# A minibinder against a gamma-glutamylcyclotransferase

The starting design is a 69-residue minibinder that lays an N-terminal loop and two helices against a gamma-glutamylcyclotransferase from Gammaproteobacteria. All structures and binding effects here are model predictions, and experiments might show otherwise.

Target sequence: MTIRVAVYGTLKKGLSNAHYLEHAHYLGTDCLTDIVLYDLGPWPGARLEASLGIDVEVYEIDTNQLQQLDELEDYDAIEPRNGMYDRIQIETRFGLAWVYLYLLPVEGRPRICSGGWLPGEGRDHRNMNDMEETTI

Starting design: SFLPGAEDITEEEIEDFLSFLVDAFLSNGSYSKSERLRKFRRAGERLEKRFGPDFKDIFERFLRRLEAN

Structure prediction before any mutation:
């Protein structure tokens, strides 16, 4: 059984948790319109809301790697509502992939409607397309 | 994606996140008191696991605000 994950935050190449995927098979990038990101400060959280396209990296992983990601994201397989993140399958150009969705409140946090979570190449942490309180 | 390493986050960033989280739980009427306390304590457990016990005093300040309301 092939398991895929699409990651948008600290798990991406060059970011603080990228080591969780260093032995995973990188498949490539995609742009997902089914999710939006919220800027939680030092990390992001996705919600299942329409967007102009959020950049993700897609990896093929095994069950041990999925278990490690579930521990990092505080995904509760017994009662997902109790975890900090849930996960669902979303279609990517590489097939269905797991995407972690932030479950705690987001009211008042900046919305990132396009692009992604990047300190560095191509974009800073602030969402350049966000018209609200975030400065470009 | 979840928390960075301890050296990538400041005490002020943690305090800002926790202050926001308490305010958001209190303003959202769909959470019962027991549910928001349970979720906040769960988040505190994960933060302590990631950052160590020095975080605990900060967390307890915000938990007391949530318990009082």
């Amino acid at each position: 059984m092939t398991i895929r994950v699409a990651v948008y935050g600290t798990l991406k190449k060059g970011l603080s948790n990228a080591h969780y995927l260093e032995h995973a098979h990188y498949l490539g990038t995609d742009c997902l319109t089914d999710i939006v990101l919220y800027d939680l400060g030092p990390w992001p959280g996705a919600r299942l809301e329409a967007s102009l396209g959020i950049d993700v990296e897609v990896y093929e992983i095994d069950t041990n790697q999925l278990q490690q990601l579930d521990e990092l994201e505080d995904y509760d397989a017994i009662e997902p509502r109790n975890g900090m993140y849930d996960r669902i399958q979303i279609e990517t150009r590489f097939g269905l992939a797991w995407v972690y969705l932030y479950l705690l409140p987001v009211e008042g946090r900046p919305r990132i409607c396009s692009g992604g979570w990047l300190p560095g190449e191509g974009r800073d942490h602030r969402n350049m397309n966000d018209m609200e309180e975030t400065t470009i | 994606s979840f928390l960075p390493g301890a050296e990538d986050i400041t005490e002020e960033e943690i305090e800002d996140f926790l202050s926001f989280l308490v305010d958001a739980f209190l303003s959202n009427g769909s959470y019962s008191k027991s549910e928001r306390l349970r979720k906040f304590r769960r988040a505190g457990e994960r933060l302590e696991k990631r950052f160590g016990p020095d975080f605990k005093d900060i967390f307890e300040r915000f938990l007391r605000r949530l318990e009082a309301n």

The binder's Ser1, Phe2 and Leu3 hydrogen-bond to target Tyr8, Gly9, Thr10, Asn17, Glu73 and Tyr85, largely through their backbone. Its first helix covers the target's Pro42, Trp43 and the loop around Pro105. Its second helix rests against target Met84 and offers positive charges to Glu71, Asp74 and Asp76.

Each step edits the reference, the best design so far, and is compared with it.

## The N-terminal loop and the acidic edge

Step 1, L3W, leaves predicted affinity about the same. Tryptophan keeps leucine's backbone hydrogen bond to target Asn17 and its contact with Trp43, and also reaches Leu72 and Met84. Binder Ser1, however, lets go of target Gly9, which may offset the added surface. The edit is not kept.

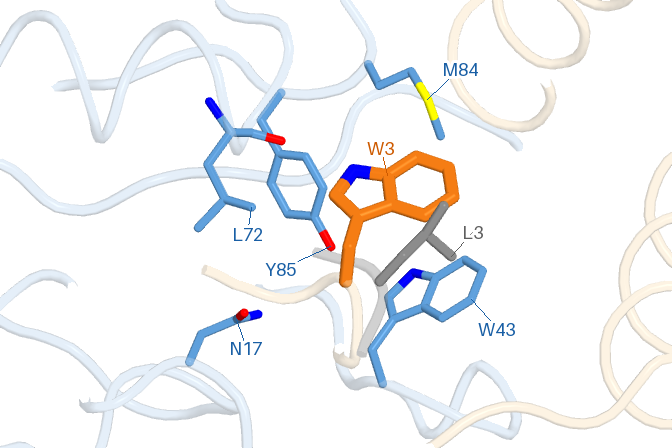
L3W beside target Asn17, Trp43, Leu72 and Met84, with the old side chain gray, the new one orange and target residues blue. These views use one predicted model apiece and draw its polar contacts as dashes; the text goes by what most predictions agree on, which may be fewer bonds.

Step 2, R46H in the second helix, is predicted to boost binding. Histidine gives up arginine's salt bridge to target Asp74 but still touches Asp74 and Met84, and it now lies against Leu72 and hydrogen-bonds to its backbone. Binder Lys49 also loses its salt bridge to target Glu71. A compact polar ring seems to be worth more here than the charge pairs. This design becomes the reference.

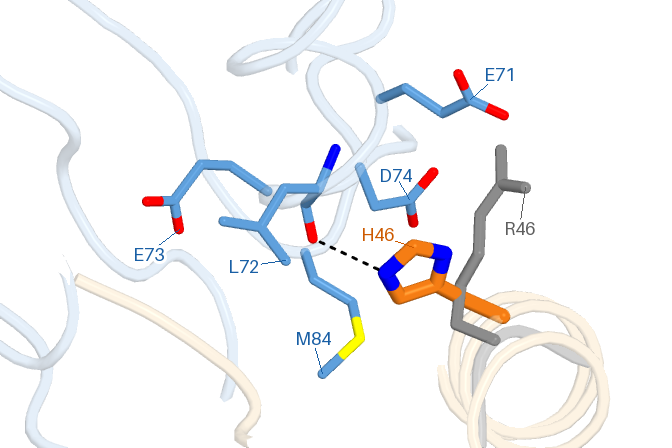
R46H with target Leu72, Asp74 and Met84.

## The Pro105 loop

Step 3, N28S, just beyond the first helix, makes little difference in silico. Serine no longer rests against target Glu107 but preserves asparagine's hydrogen bond to it, which may be all this position needs. Asn28 stays.

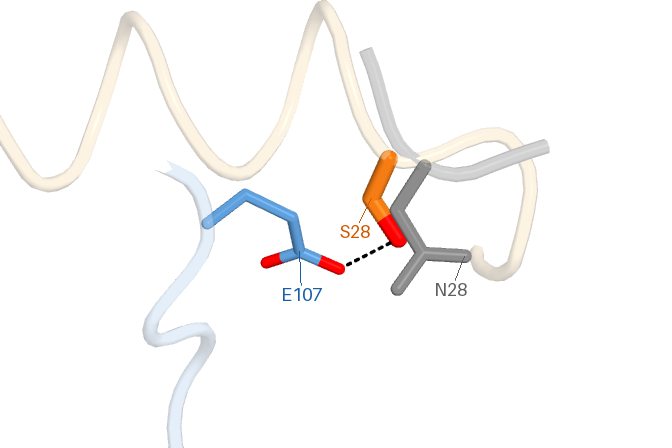
N28S beside target Glu107.

Step 4 combines L21R and A43M, one in each helix, and predicted affinity is far lower. Binder Arg21 retains leucine's contacts with target Leu104 and Pro105 and adds hydrogen bonds to Tyr102 and the Pro105 backbone. Binder Met43 extends from target Met84 to Leu104. Despite these gains, binder Ile9 leaves target Trp43 and binder Glu13 leaves target Pro42. Crowding or a partly buried charge could be responsible, and both edits are discarded.

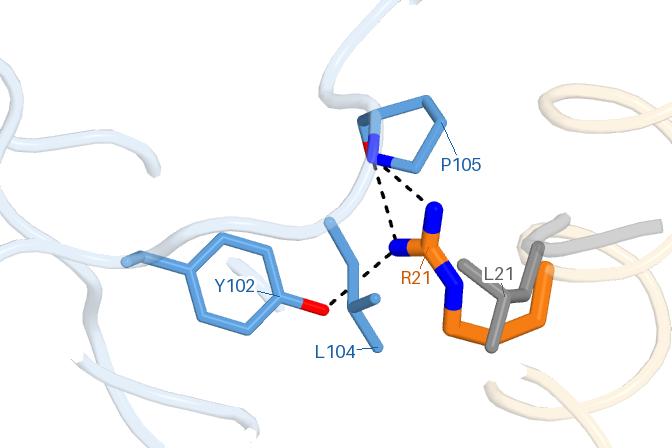
L21R with target Tyr102, Leu104 and Pro105.

Step 5, L21Y with F25L in the first helix, underperforms badly in silico. Tyrosine meets target Leu104 and Pro105 as leucine does, but binder Leu25 cannot hold the contact that phenylalanine makes with Pro105. The binder's Asn28, Tyr31 and Lys39 lose contacts with the same target loop, suggesting that the pair loosens this whole patch. The reference stands.

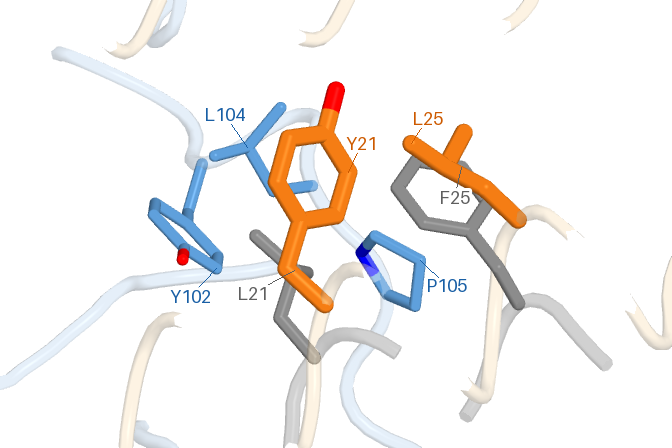
L21Y and F25L near target Tyr102, Leu104 and Pro105.

## Around Asn17, Pro42 and Tyr8

Step 6, L3A with G5R in the N-terminal loop, is superior by the score. Alanine maintains the backbone bond to target Asn17 and the contact with Trp43, so leucine's bulk appears dispensable. Arginine reaches target His19 where glycine has no lasting partner, and binder Pro4 gains target Ser16. Neither edit can be credited alone, and both enter the reference.

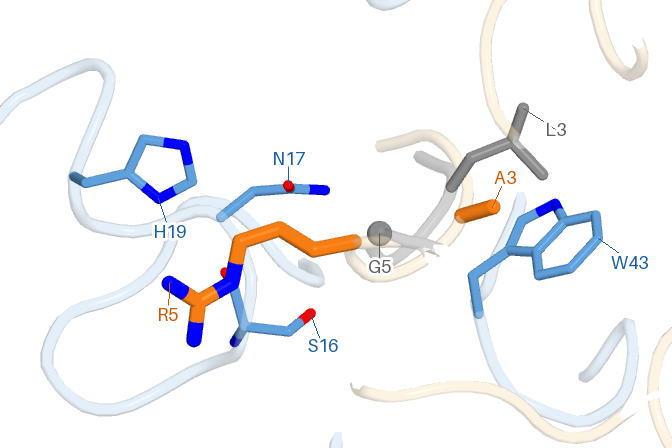
L3A and G5R with target Ser16, Asn17, His19 and Trp43.

Step 7, E13D in the first helix, has no clear effect on predicted binding. Aspartate stays against target Pro42 and adds a salt bridge to Arg123. Such bridges often gain little when exposed to water, and the binder's Phe2 and His46 each shed some contact. Glu13 is retained.

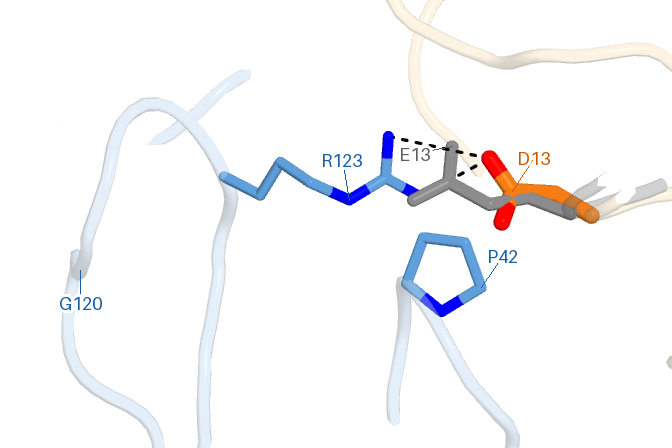
E13D with target Pro42 and Arg123.

Step 8, S1Y, is predicted to diminish binding sharply. The binder's terminal serine hydrogen-bonds to target Tyr8, Tyr85 and the Gly9 backbone. Tyrosine forfeits these bonds and leans against target Leu11 and Glu73 instead. Its ring is probably too large to let the chain end settle into this polar niche, and the edit is dropped.

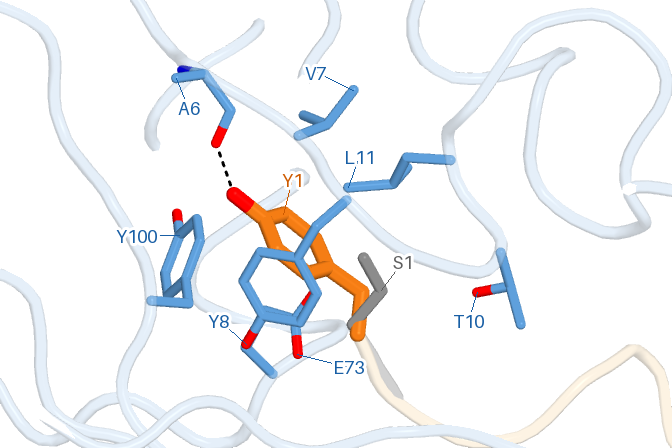
S1Y among target Tyr8, Thr10, Leu11 and Glu73.

## The Trp43 surface

Step 9, F17M with A43N, one in each helix, is far inferior by the score. Binder Phe17 spans target Leu40 and Trp43, whereas methionine holds only Trp43. Binder Asn43 presses a polar amide against target Met84 and Leu104, which alanine only grazes. The binder's Ile9, Glu13 and Phe20 also lose contacts. As in step 4, enlarging binder Ala43 accompanies a large decline, though again with a second edit. Neither is kept.

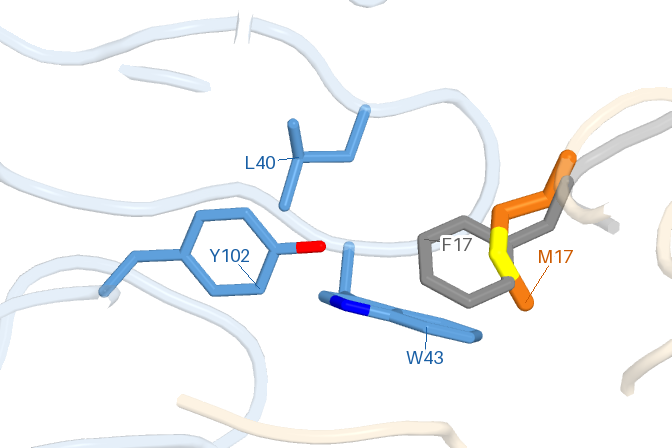
F17M with target Leu40, Trp43 and Tyr102.

Step 10 pairs A3F with P4V in the N-terminal loop, and predicted affinity is lower. Binder Phe3 gains a backbone bond to target Thr10 but loses Trp43. Valine keeps only target Pro42, where proline also meets Ser16 and Trp43. Bulk alone is a poor explanation, since tryptophan is tolerated at position 3; losing proline's rigidity may matter more. The reference is unchanged.

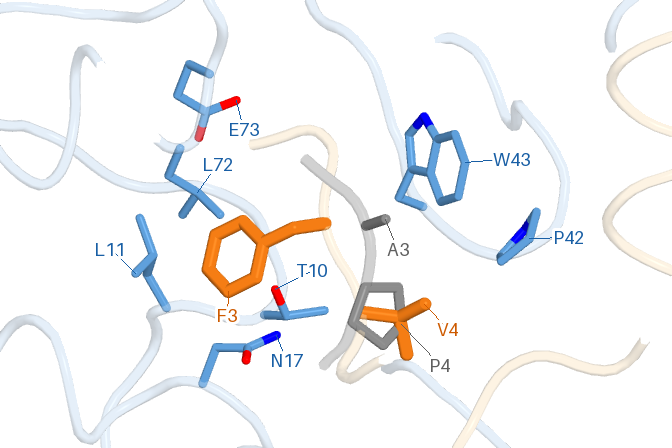
A3F and P4V with target Thr10, Asn17, Pro42 and Trp43.

## Around Leu72 and Ser16

In step 11, D8E in the N-terminal loop and H46I in the second helix are predicted to diminish binding greatly. Glutamate makes fuller contact with target Ser16 than aspartate does. Isoleucine still touches target Asp74 and Met84, but it leaves Leu72 and its side chain cannot hydrogen-bond to that residue's backbone. This is a plausible cost, which the restored salt bridge from binder Lys49 to target Glu71 does not redeem. Both edits are set aside.

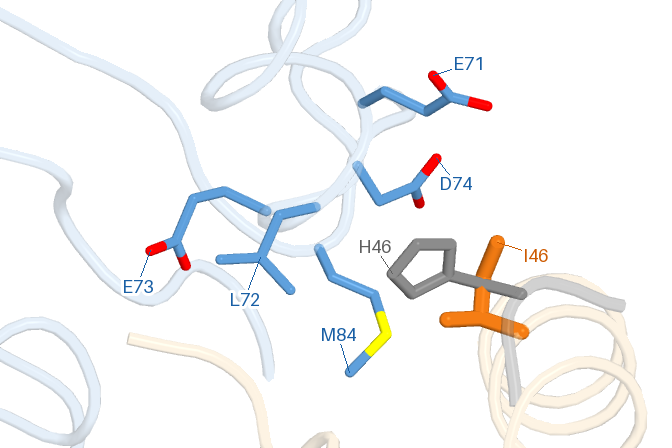
H46I with target Leu72, Asp74 and Met84.

Step 12, R50E in the second helix, underperforms in silico. Arginine's hydrogen bond to target Asn17 disappears, and glutamate merely brushes Glu71. The lost bond and an acid placed near another acid probably both count against it. Arg50 remains.

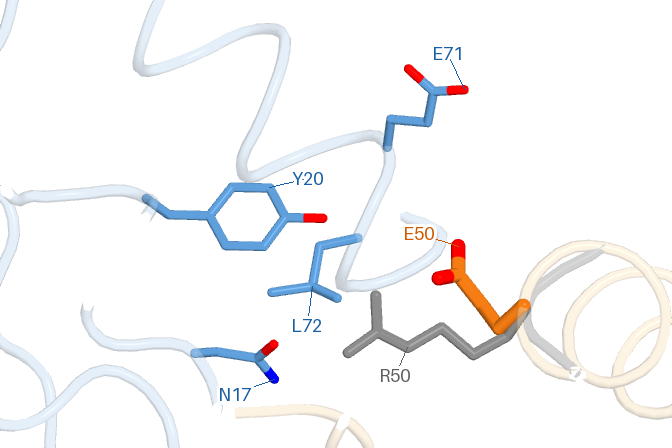
R50E near target Asn17, Glu71 and Leu72.

## The N-terminal anchor and its neighbours

With step 13, F2M in the N-terminal loop and S27A in the first helix, predicted affinity is higher. Methionine loses phenylalanine's contact with target Trp43 but keeps Leu72, Glu73, Met84 and Tyr85, along with the backbone bonds. Alanine, which favors helices, settles against target Glu107, which serine scarcely reaches. The binder's Arg5 and Asp8 now hydrogen-bond to target Ser16, so a flexible side chain may seat the loop better, though the edits are not tested separately. The pair joins the reference.

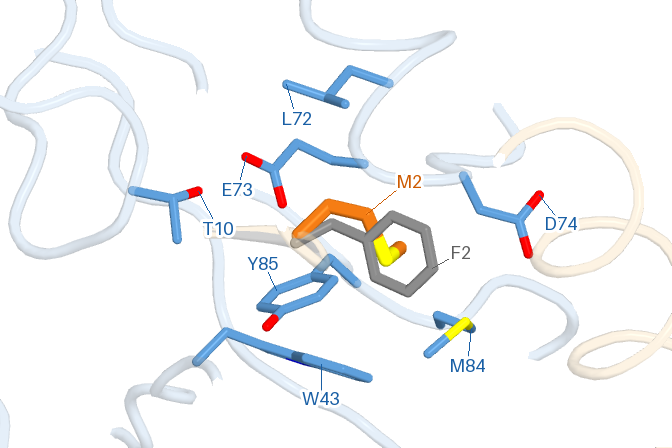
F2M with target Trp43, Leu72, Glu73, Met84 and Tyr85.

Step 14, A3G with F25Y, is inferior by the score. Binder Tyr25 meets target Pro105 just as phenylalanine does. Glycine keeps the backbone bond to target Asn17 but has no side chain for Trp43, and the bonds from binder Ser1 and Met2 to the target rearrange. A floppier loop is a possible cause. Neither edit is carried forward.

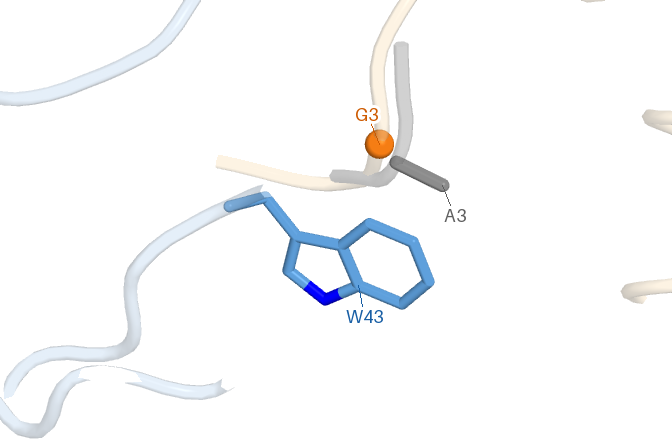
A3G beside target Trp43.

Step 15, P4V with I9A in the N-terminal loop, is predicted to diminish binding. Valine loses proline's hold on target Pro42 and Trp43, while alanine keeps Pro42 but loses Trp43. The binder shifts position, and its Ser1 detaches from target Tyr8 and Gly9. Together with step 10, this suggests that proline helps position the loop. The reference holds.

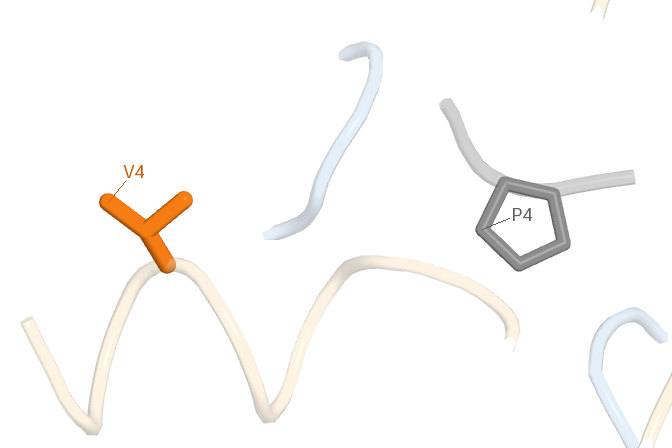
P4V, with the old binder laid onto the new pose.

Step 16, M2A with H46D, gives far lower predicted affinity. Binder Ala2 falls short of target Met84 and Tyr85 and loses the backbone bond to Asn17, while the loop's bonds to target Ser16 vanish. Binder Asp46 gives up the bond to target Leu72 and sets a negative charge beside Asp74. Both a vacated hydrophobic site and repulsion could contribute, and the pair is dropped.

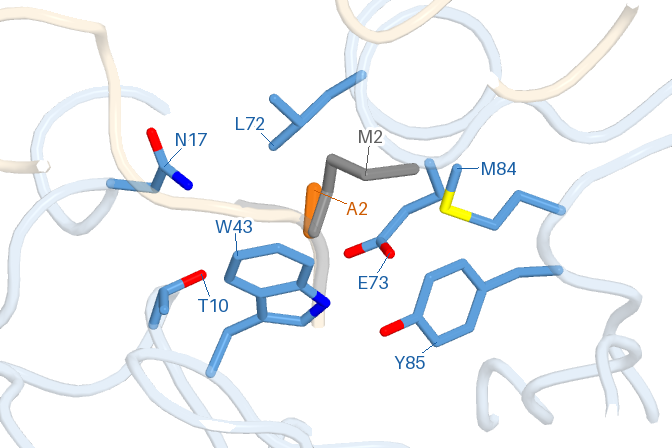
M2A with target Asn17, Leu72, Glu73, Met84 and Tyr85.

Step 17, D8Q with A27G, underperforms the reference in silico. Glutamine loses aspartate's hydrogen bond to target Ser16, and glycine loses alanine's contact with target Glu107 and may also weaken the first helix. Binder Ser1 again slips from target Tyr8 and Gly9. Neither edit is adopted.

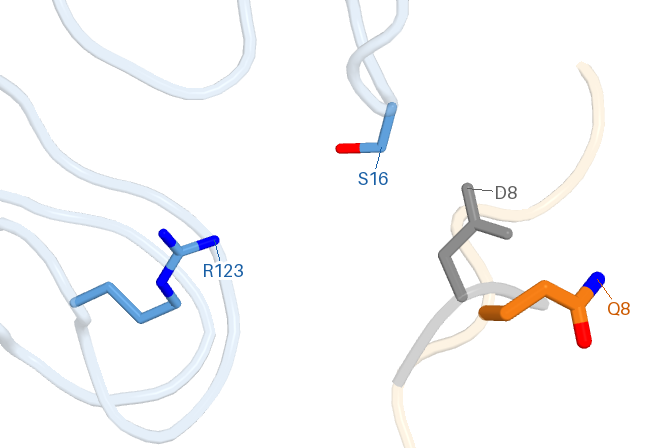
D8Q with target Ser16 and Arg123.

## What the target asks of a binder

The best design is that of step 13, carrying F2M, L3A, G5R, S27A and R46H. It far outperforms the start in silico, and its interface is predicted with confidence.

Final design: SMAPRAEDITEEEIEDFLSFLVDAFLANGSYSKSERLRKFRRAGEHLEKRFGPDFKDIFERFLRRLEAN

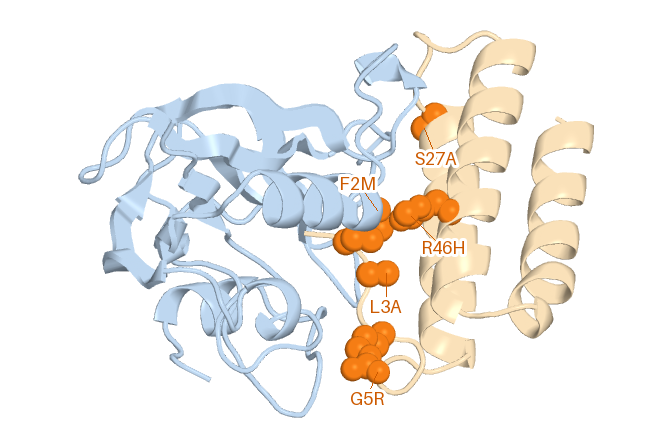
The final complex, with the target pale blue, the binder pale orange and side chains that differ from the start as orange spheres.

The predictions favor a closely seated N-terminal loop. A small, polar Ser1 bonds near target Tyr8 and Gly9, and a sizeable hydrophobic residue at position 2, methionine in the best design, reaches target Leu72, Met84 and Tyr85. Alanine suffices at binder position 3. The binder's Pro4 and Ile9 cover target Pro42 and Trp43, while its Arg5 and Asp8 engage target His19 and Ser16.

In the first helix, they favor hydrophobic Phe17, Leu21 and Phe25 against the target's Leu40, Trp43, Leu104 and Pro105, with Ala27 and a small hydrogen-bond donor at position 28 beside target Glu107. In the second, they favor a small Ala43, His46 bonded to the target's Leu72 backbone, and Arg50 bonded to target Asn17.

The clearest things to avoid are a bulky first residue and an acid at position 50. Paired edits also caution against an acid or isoleucine at 46, larger residues at 21 or 43, glycine at 3 or 27, and replacing Pro4. Added contacts bring little predicted benefit when existing ones are lost in exchange.